# A nanobody against a helical face of a VRR-NUC domain protein

A protein surface that mixes greasy and polar groups poses a problem of matching: a partner must cover the hydrocarbon without stranding the polar atoms beside it. The site on this VRR-NUC domain-containing protein from Gammaproteobacteria was such a surface, formed largely by helices and bordered by loops and charged side chains.

Target sequence: MNFKEYIERKVPFRPAISQVCTVALQAPIKVPRRIRKKIAGDRVETTIEVALKQFTASLFFESVDEALEWRSPLKAEPNYNRSSQKALLGDPTTRPKRFGSAIQPFWPRPSSLAPDLVVVEYRQEPFEIENVFAAVEIKFPGDWVKQTQINDYARLMRPKTGANREKIGREKVALLRVPEDCTGSETDNRRPPTSKGAKSRR

Starting nanobody (VHH): QVQLQESGGGLVQAGGSLRLSCAASGSISSIIMMGWYRQAPGKQRELVAVILSKRIFYADSVKGRFTISRDNAKNTVYLQMDSLRPEDTAVYYCNALGDGPLFQSYWGQGTQVTVSS

Here is the predicted structure of the unmutated complex.
């Protein structure tokens, strides 16, 4: 299975996701960051501008979710405990729980995971792993795909019991590359295509 | 369904200003985001600005020169374009994202903006 076919089968709502990712690519929130570097033997403090593309995408997905009274099928960086696999639920319970301000990036603890985007099956229900259709890793230009990260998401998404739990966990993980996997989104008003035989509930 | 009607395009000299308008009609209560994109000849369509609830995003190339705003009473979004440059020449498209089952994207027909040197 090539990446394009895999993503199309696993990531519904492609027009909306593609627009958010395009906004994040082309209009990222930028923050100043002080760095120290060595110039001609001297240590010099300077300020650079850092573009926060993933944070921008997450903020956008969260803004959509808020506009939908936290009943969007698209959950920005929901946090899960690695061991218990329980979601950290906000109020209402369809809202991802946050530990920082809306402006600052949320960084999960080593004991937890937060996929970039989660697509749920049932919008009216909490985003527990049983309600997760896909855990999506979003990669912007210059980002690196780590197999350990993909493996961690697959392990997170496993049912707690069952003979096929490892396979089910792996099948929930998707990779979306910006802009390469954002095809058909800006001109397509229809449901994203379901490629071959993979079945999703919505 | 949502219908989008753009207006306000035209020819302007560099350094000038234009104001684009986009009026939305139809199932407007389902709209969660509106914005402007542009496409120059031989280039891909690119973001200009979007407005979602209280959040506004601008492309770097227009930040500080363009201002997006919304009039909720008229269901209209505006793009105020100041300090126009020849590279702003493009067809400008209004866009709306709906909250329907498919999160459908709606586009206007486009309005030509031409900035002469």
């Amino acid at each position: 299975m090539n990446f394009k076919e895999y993503i199309e089968r696993k990531v519904p709502f492609r027009p909306a996701i593609s627009q958010v990712c395009t906004v994040a690519l082309q209009a990222p929130i930028k923050v100043p960051r002080r760095i120290r570097k060595k110039i001609a033997g001297d240590r010099v403090e300077t300020t650079i501008e850092v573009a926060l593309k993933q944070f921008t995408a997450s903020l956008f997905f969260e803004s959509v979710d808020e506009a939908l009274e936290w009943r969007s099928p698209l959950k920005a960086e929901p946090n899960y405990n690695r061991s218990s696999q329980k979601a950290l639920l906000g109020d209402p319970t369809t809202r991802p729980k946050r530990f920082g301000s809306a402006i600052q990036p949320f960084w999960p603890r080593p004991s937890s995971l937060a996929p970039d985007l989660v697509v749920v099956e049932y919008r009216q229900e909490p985003f527990e792993i049983e309600n997760v259709f896909a855990a999506v890793e979003i990669k912007f230009p210059g980002d690196w795909v780590k197999q350990t990260q993909i493996n961690d998401y697959a392990r997170l998404m496993r049912p707690k019991t069952g003979a096929n739990r490892e396979k089910i966990g792996r099948e929930k993980v998707a990779l979306l590359r910006v802009p390469e996997d954002c095809t058909g989104s800006e001109t397509d008003n229809r449901r994203p295509p379901t490629s071959k035989g993979a079945k999703s509930r919505r | 369904q949502v219908q989008l009607q753009e207006s306000g395009g035209g020819l302007v000299q560099a350094g000038g200003s234009l104001r684009l308008s986009c009026a939305a009609s139809g199932s407007i209560s389902s709209i969660i985001m509106m914005g402007w994109y542009r496409q120059a000849p031989g280039k891909q369509r690119e973001l200009v600005a979007v407005i979602l609830s209280k959040r506004i995003f601008y492309a770097d190339s227009v930040k500080g020169r363009f201002t997006i705003s919304r009039d909720n009473a008229k269901n209209t979004v505006y793009l105020q374009m100041d300090s126009l440059r020849p590279e702003d020449t493009a067809v400008y498209y209004c866009n709306a994202l709906g909250d329907g089952p498919l999160f459908q994207s709606y586009w206007g027909q486009g309005t030509q903006v031409t900035v002469s040197s």

The structures were computed, and every verdict on binding was a prediction drawn from a modelled interface, not a measurement. Residues are numbered sequentially along each chain, not by an antibody scheme.

At the outset, the binder's CDR1 and CDR2 loops lay across target V23, F60 and V64, while CDR3 reached target F13, A16, P73 and L74. Binder Y37, N95 and S105 hydrogen-bonded to target Q19, and binder D60 formed a salt bridge with target K30. Each candidate carried one swap and was compared with the baseline, the best design up to that point.

## The nonpolar patches under CDR3 and CDR2

The swap F103V, in CDR3, underperformed the baseline in silico. The phenylalanine had spanned target F13, A16, P73 and L74, whereas valine reached only A16 and P73. The pose shifted, bringing binder I32 against target A67 and L68 while binder M33 left target Q19 and binder F57 left target V23. A short, branched side chain may have suited this stretch of loop poorly.

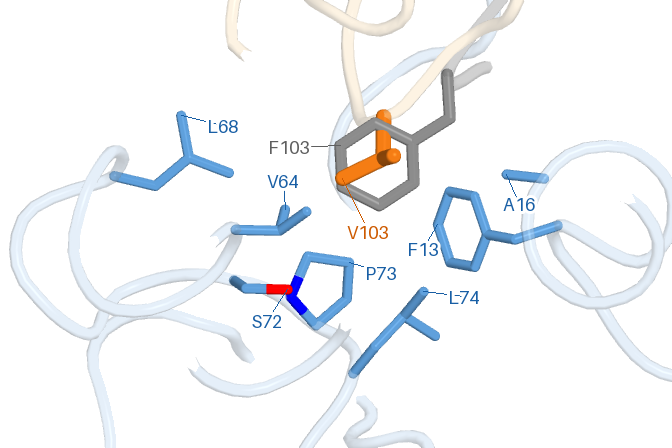
F103V beside target F13, A16, P73 and L74, with the old side chain in gray, the new one in orange and target residues in blue. Dashes in these pictures mark polar contacts in a single prediction; the text goes by what most predictions agree on, which may be fewer bonds.

For M33Q, in CDR1, the predicted effect was neutral. Methionine had touched target Q19 and F60, and glutamine, similar in length but polar, kept only F60. The contact with Q19 appeared dispensable, and M33 stayed.

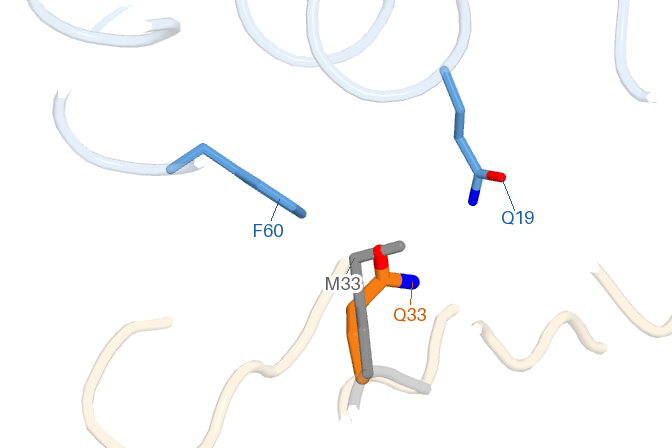
M33Q with target Q19 and F60.

F103D performed on a par with the baseline in silico and was not adopted. Aspartate gave up the ring's contacts and lay against target P15. Meanwhile, binder L102 settled on target F13 and formed a backbone-to-backbone hydrogen bond with A16, and the backbone of binder G100 bonded to target R123. These gains plausibly compensated for the missing ring.

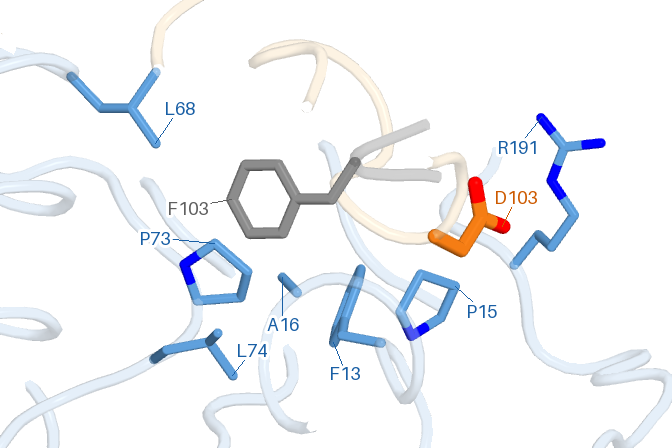
F103D among target F13, P15, A16, P73 and L74.

V50M, in CDR2, had no appreciable predicted effect, so valine remained. It had rested on target V23 and F60, while the longer methionine touched F60 alone. Elsewhere, binder W107 gained a hydrogen bond to the backbone of target S185. The position seemed to accept another nonpolar side chain without profiting from its length.

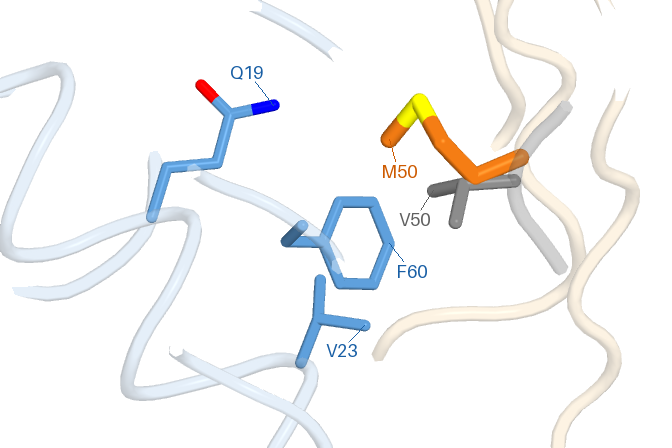
V50M near target V23 and F60.

A59F, also in CDR2, neither outperformed nor underperformed in silico. Alanine had only grazed target Q26 and A27, and phenylalanine made fuller contact with Q26. Laying a ring against a polar residue apparently offered little, and the swap was set aside.

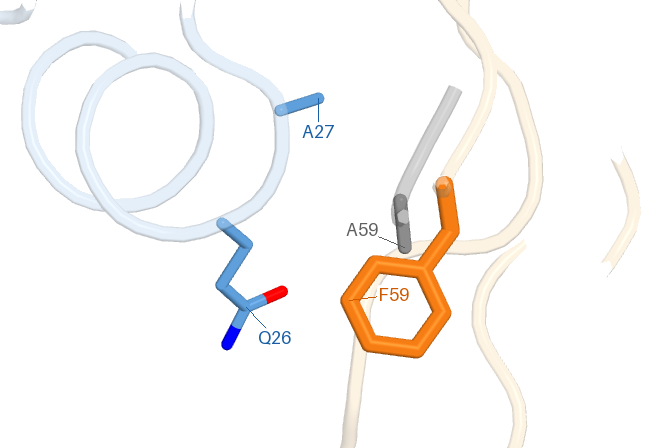
A59F alongside target Q26 and A27.

The predicted effect of V50R was strongly negative. Valine had fitted against target V23 and F60, but with arginine the complex could not be modelled reliably, leaving no new contacts to interpret. Since methionine had been tolerated, the likely difficulty was placing a bulky, charged group, which is costly to strip of water, against a nonpolar patch.

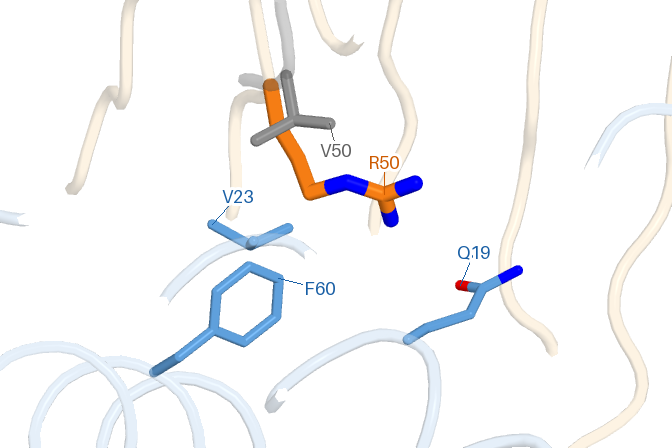
V50R at the site of target Q19, V23 and F60.

F103P underperformed in silico. No dependable pose emerged to show what replaced the ring's contacts with target F13, A16, P73 and L74. Proline and valine both restrict the backbone more than aspartate does, so a loop unable to adjust would be one explanation for the pattern at this position. The starting design remained the baseline.

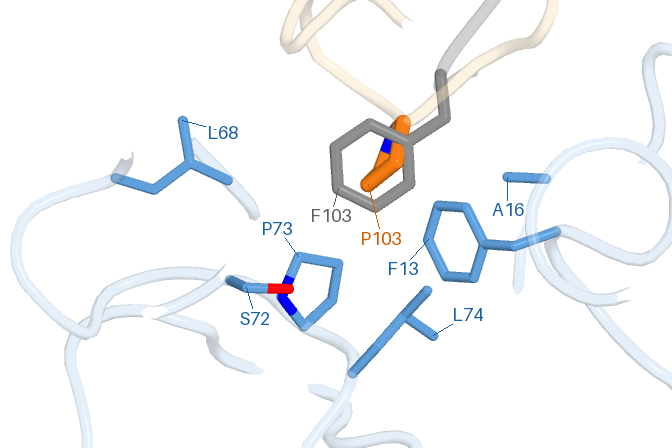
F103P with target F13, A16, P73 and L74.

## Along the CDR3 loop

S105T outperformed the baseline in silico and took its place. Serine had hydrogen-bonded to target Q19, whereas threonine packed against target P15; binder F57 also lost touch with target V23. Threonine keeps a hydroxyl and adds a methyl group, and that extra nonpolar surface may have been worth more here than the original hydrogen bond.

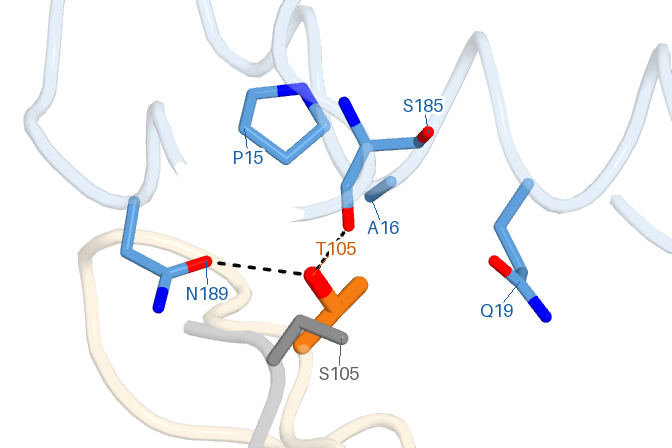
S105T near target P15, A16 and Q19.

With D99Y the predicted effect was negative. Aspartate and tyrosine both lay against target L68, so the ring found no additional partner. Binder F57 regained target V23, and the backbone of binder G100 bonded to target R123. These contacts did not explain the decline, and D99 was kept.

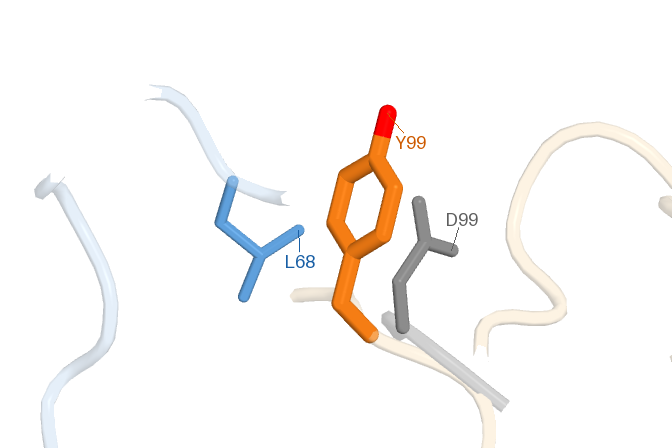
D99Y next to target L68.

P101R came out level with the baseline in silico and was not carried forward. Proline and arginine each hydrogen-bonded to target R123 through the backbone. Because this bond did not involve the side chain, the position may have been fairly indifferent to it in this pose.

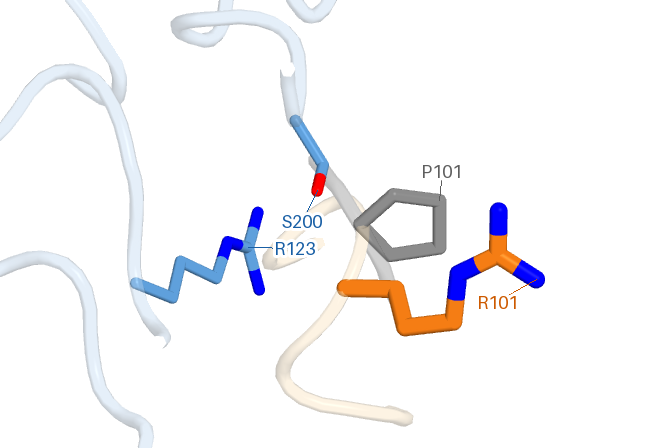
P101R with target R123 and S200.

The predicted effect of G100E was positive, and this candidate became the baseline. Neither glycine nor glutamate made a lasting contact with the target, but the pose shifted. Binder L102 came to rest on target F13 and P73, and binder F57 returned to target V23. In exchange, binder L97 left target A16 and binder P101 lost its backbone bond to target R123. The benefit was probably indirect: replacing a flexible glycine may have favored a loop shape that presented L102 better.

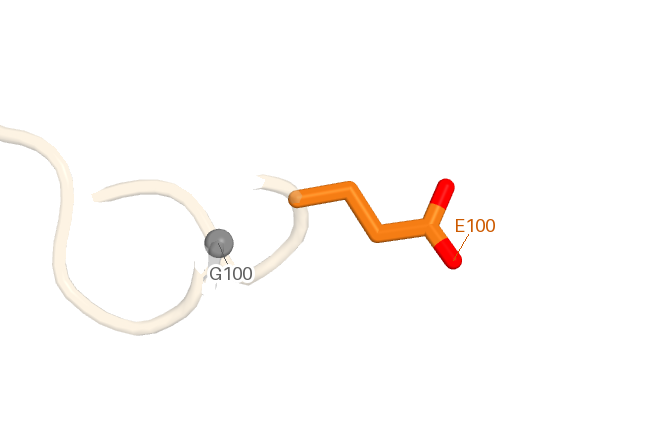
G100E, with no target residue near enough to be drawn.

P101R, made again on the baseline that now carried E100, underperformed by a wide margin in silico. Proline had no stable target contact here. Arginine restored the backbone bond to target R123 but pressed against target R202, bringing positive charges together. The pose moved, binder L102 lost target F13 and P73, and binder F57 lost target V23. Repulsion and lost packing plausibly explained why a swap tolerated earlier was costly in this setting. P101 stayed.

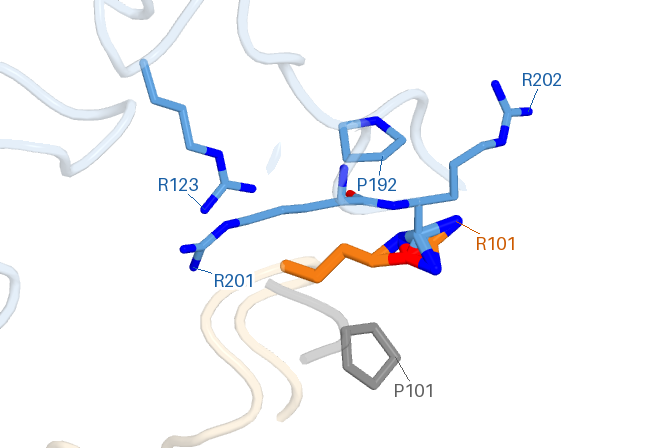
P101R near target R123, R201 and R202, with the old binder laid onto the new pose.

D99Y, also repeated on this baseline, again had a negative predicted effect. Tyrosine touched only target L68, as aspartate had. The pose shifted and binder L97 recovered target A16, but binder I32 left target L68, binder L102 left target P73, and binder Y37 lost its bond to target Q19. Across both backgrounds, aspartate seemed to suit the loop better than a bulky aromatic, although the reason remained uncertain.

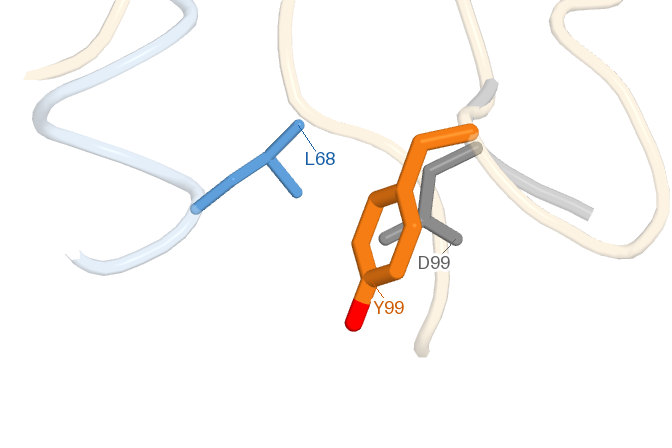
D99Y beside target L68, with the old binder superposed on the new pose.

## Around target F60, V64 and L68

I32L, in CDR1, matched the baseline in silico. Both isomers packed against target L68, suggesting that this contact was insensitive to where the side chain branched. Isoleucine was retained.

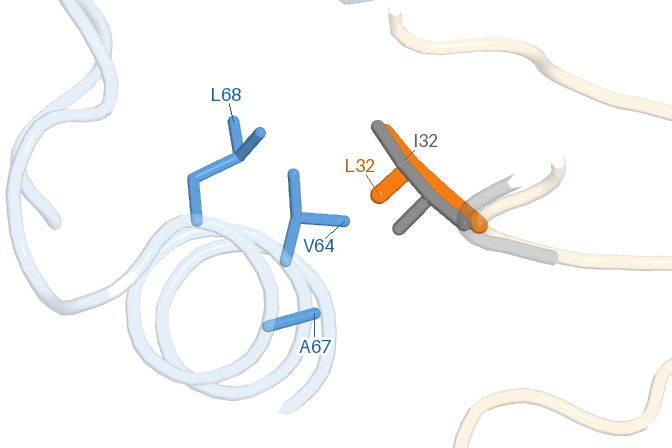
I32L with target V64, A67 and L68.

F57Q, in CDR2, outperformed the baseline in silico and was carried forward. Phenylalanine had covered target V23, T56 and F60. Glutamine kept the contact with F60 and added a hydrogen bond to the backbone of target A27. Binder R55 also gained contact with target F60, while binder Y37 lost its bond to target Q19. Glutamine probably suited this boundary between helix and loop because it could pack against a ring and also satisfy a backbone polar group, which phenylalanine could not.

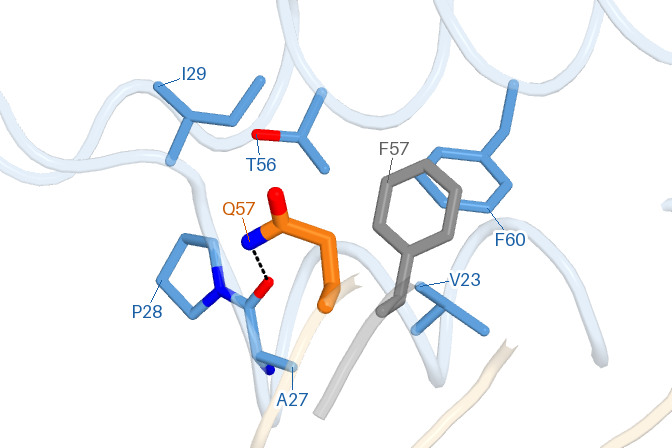
F57Q among target V23, A27, T56 and F60.

The predicted effect of R55H, nearby in CDR2, was negligible, and arginine stayed. Histidine reproduced its packing against target L59 and F60 and its hydrogen bond to target S63. A side chain able to do both jobs appeared sufficient, without arginine's full positive charge.

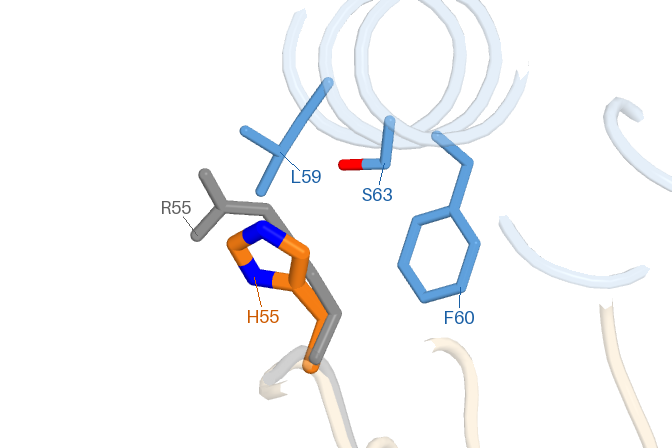
R55H with target L59, F60 and S63.

F103M, back in CDR3, ran even with the baseline in silico and was not adopted. By then the phenylalanine touched target F13, A16, V64, L68, P73 and L74, and methionine kept all of these except L68. A long, flexible, nonpolar side chain could apparently stand in for the ring.

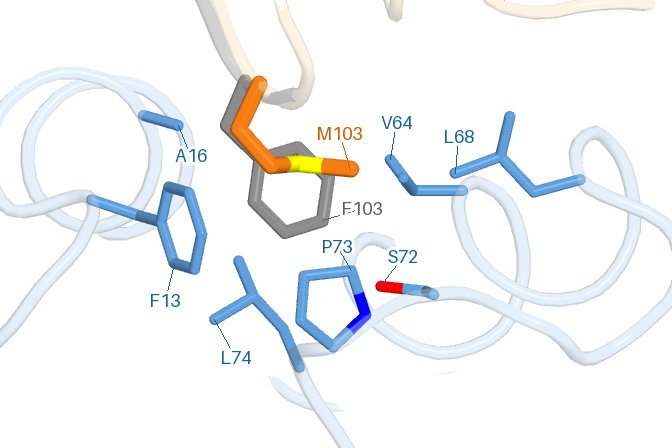
F103M among target F13, A16, V64, L68, P73 and L74, with the old binder laid onto the new pose.

## The interface as a whole

The best design combined S105T, G100E and F57Q. It far outperformed the starting nanobody in silico, and its interface was predicted with confidence. In this model, binder T105 lay against target Q19, binder L97 again touched target A16, and binder Q104 hydrogen-bonded to target R190.

Final nanobody: QVQLQESGGGLVQAGGSLRLSCAASGSISSIIMMGWYRQAPGKQRELVAVILSKRIQYADSVKGRFTISRDNAKNTVYLQMDSLRPEDTAVYYCNALGDEPLFQTYWGQGTQVTVSS

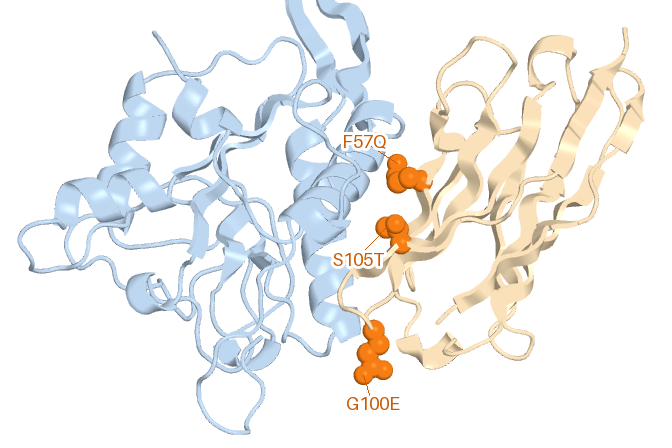
The whole final complex, with the target in pale blue, the binder in pale orange and the side chains that differ from the start as orange spheres.

The predictions favored nonpolar cover for two patches of the target. Binder V50 and L52, helped by M33 and I32, covered the helical face formed by target V23, F60, V64 and L68. Binder L102 and F103 covered the patch around target F13 and P73. Valine or methionine served at binder position 50, and phenylalanine or methionine at 103, where aspartate also broke even alongside new contacts from its neighbors.

At the margins, the models favored side chains that combined packing with polarity: glutamine at binder position 57 for the target A27 backbone, arginine or histidine at 55 for target S63, and threonine at 105. Glutamate was preferred to glycine at 100, probably for the shape of the loop. The bond from binder N95 to target Q19 and the salt bridge from binder D60 to target K30 persisted, though neither was tested by a swap.

The predictions disfavored arginine at binder position 50, valine or proline at 103, tyrosine at 99 and, once E100 was present, arginine at 101, where it met the positive charge of target R202.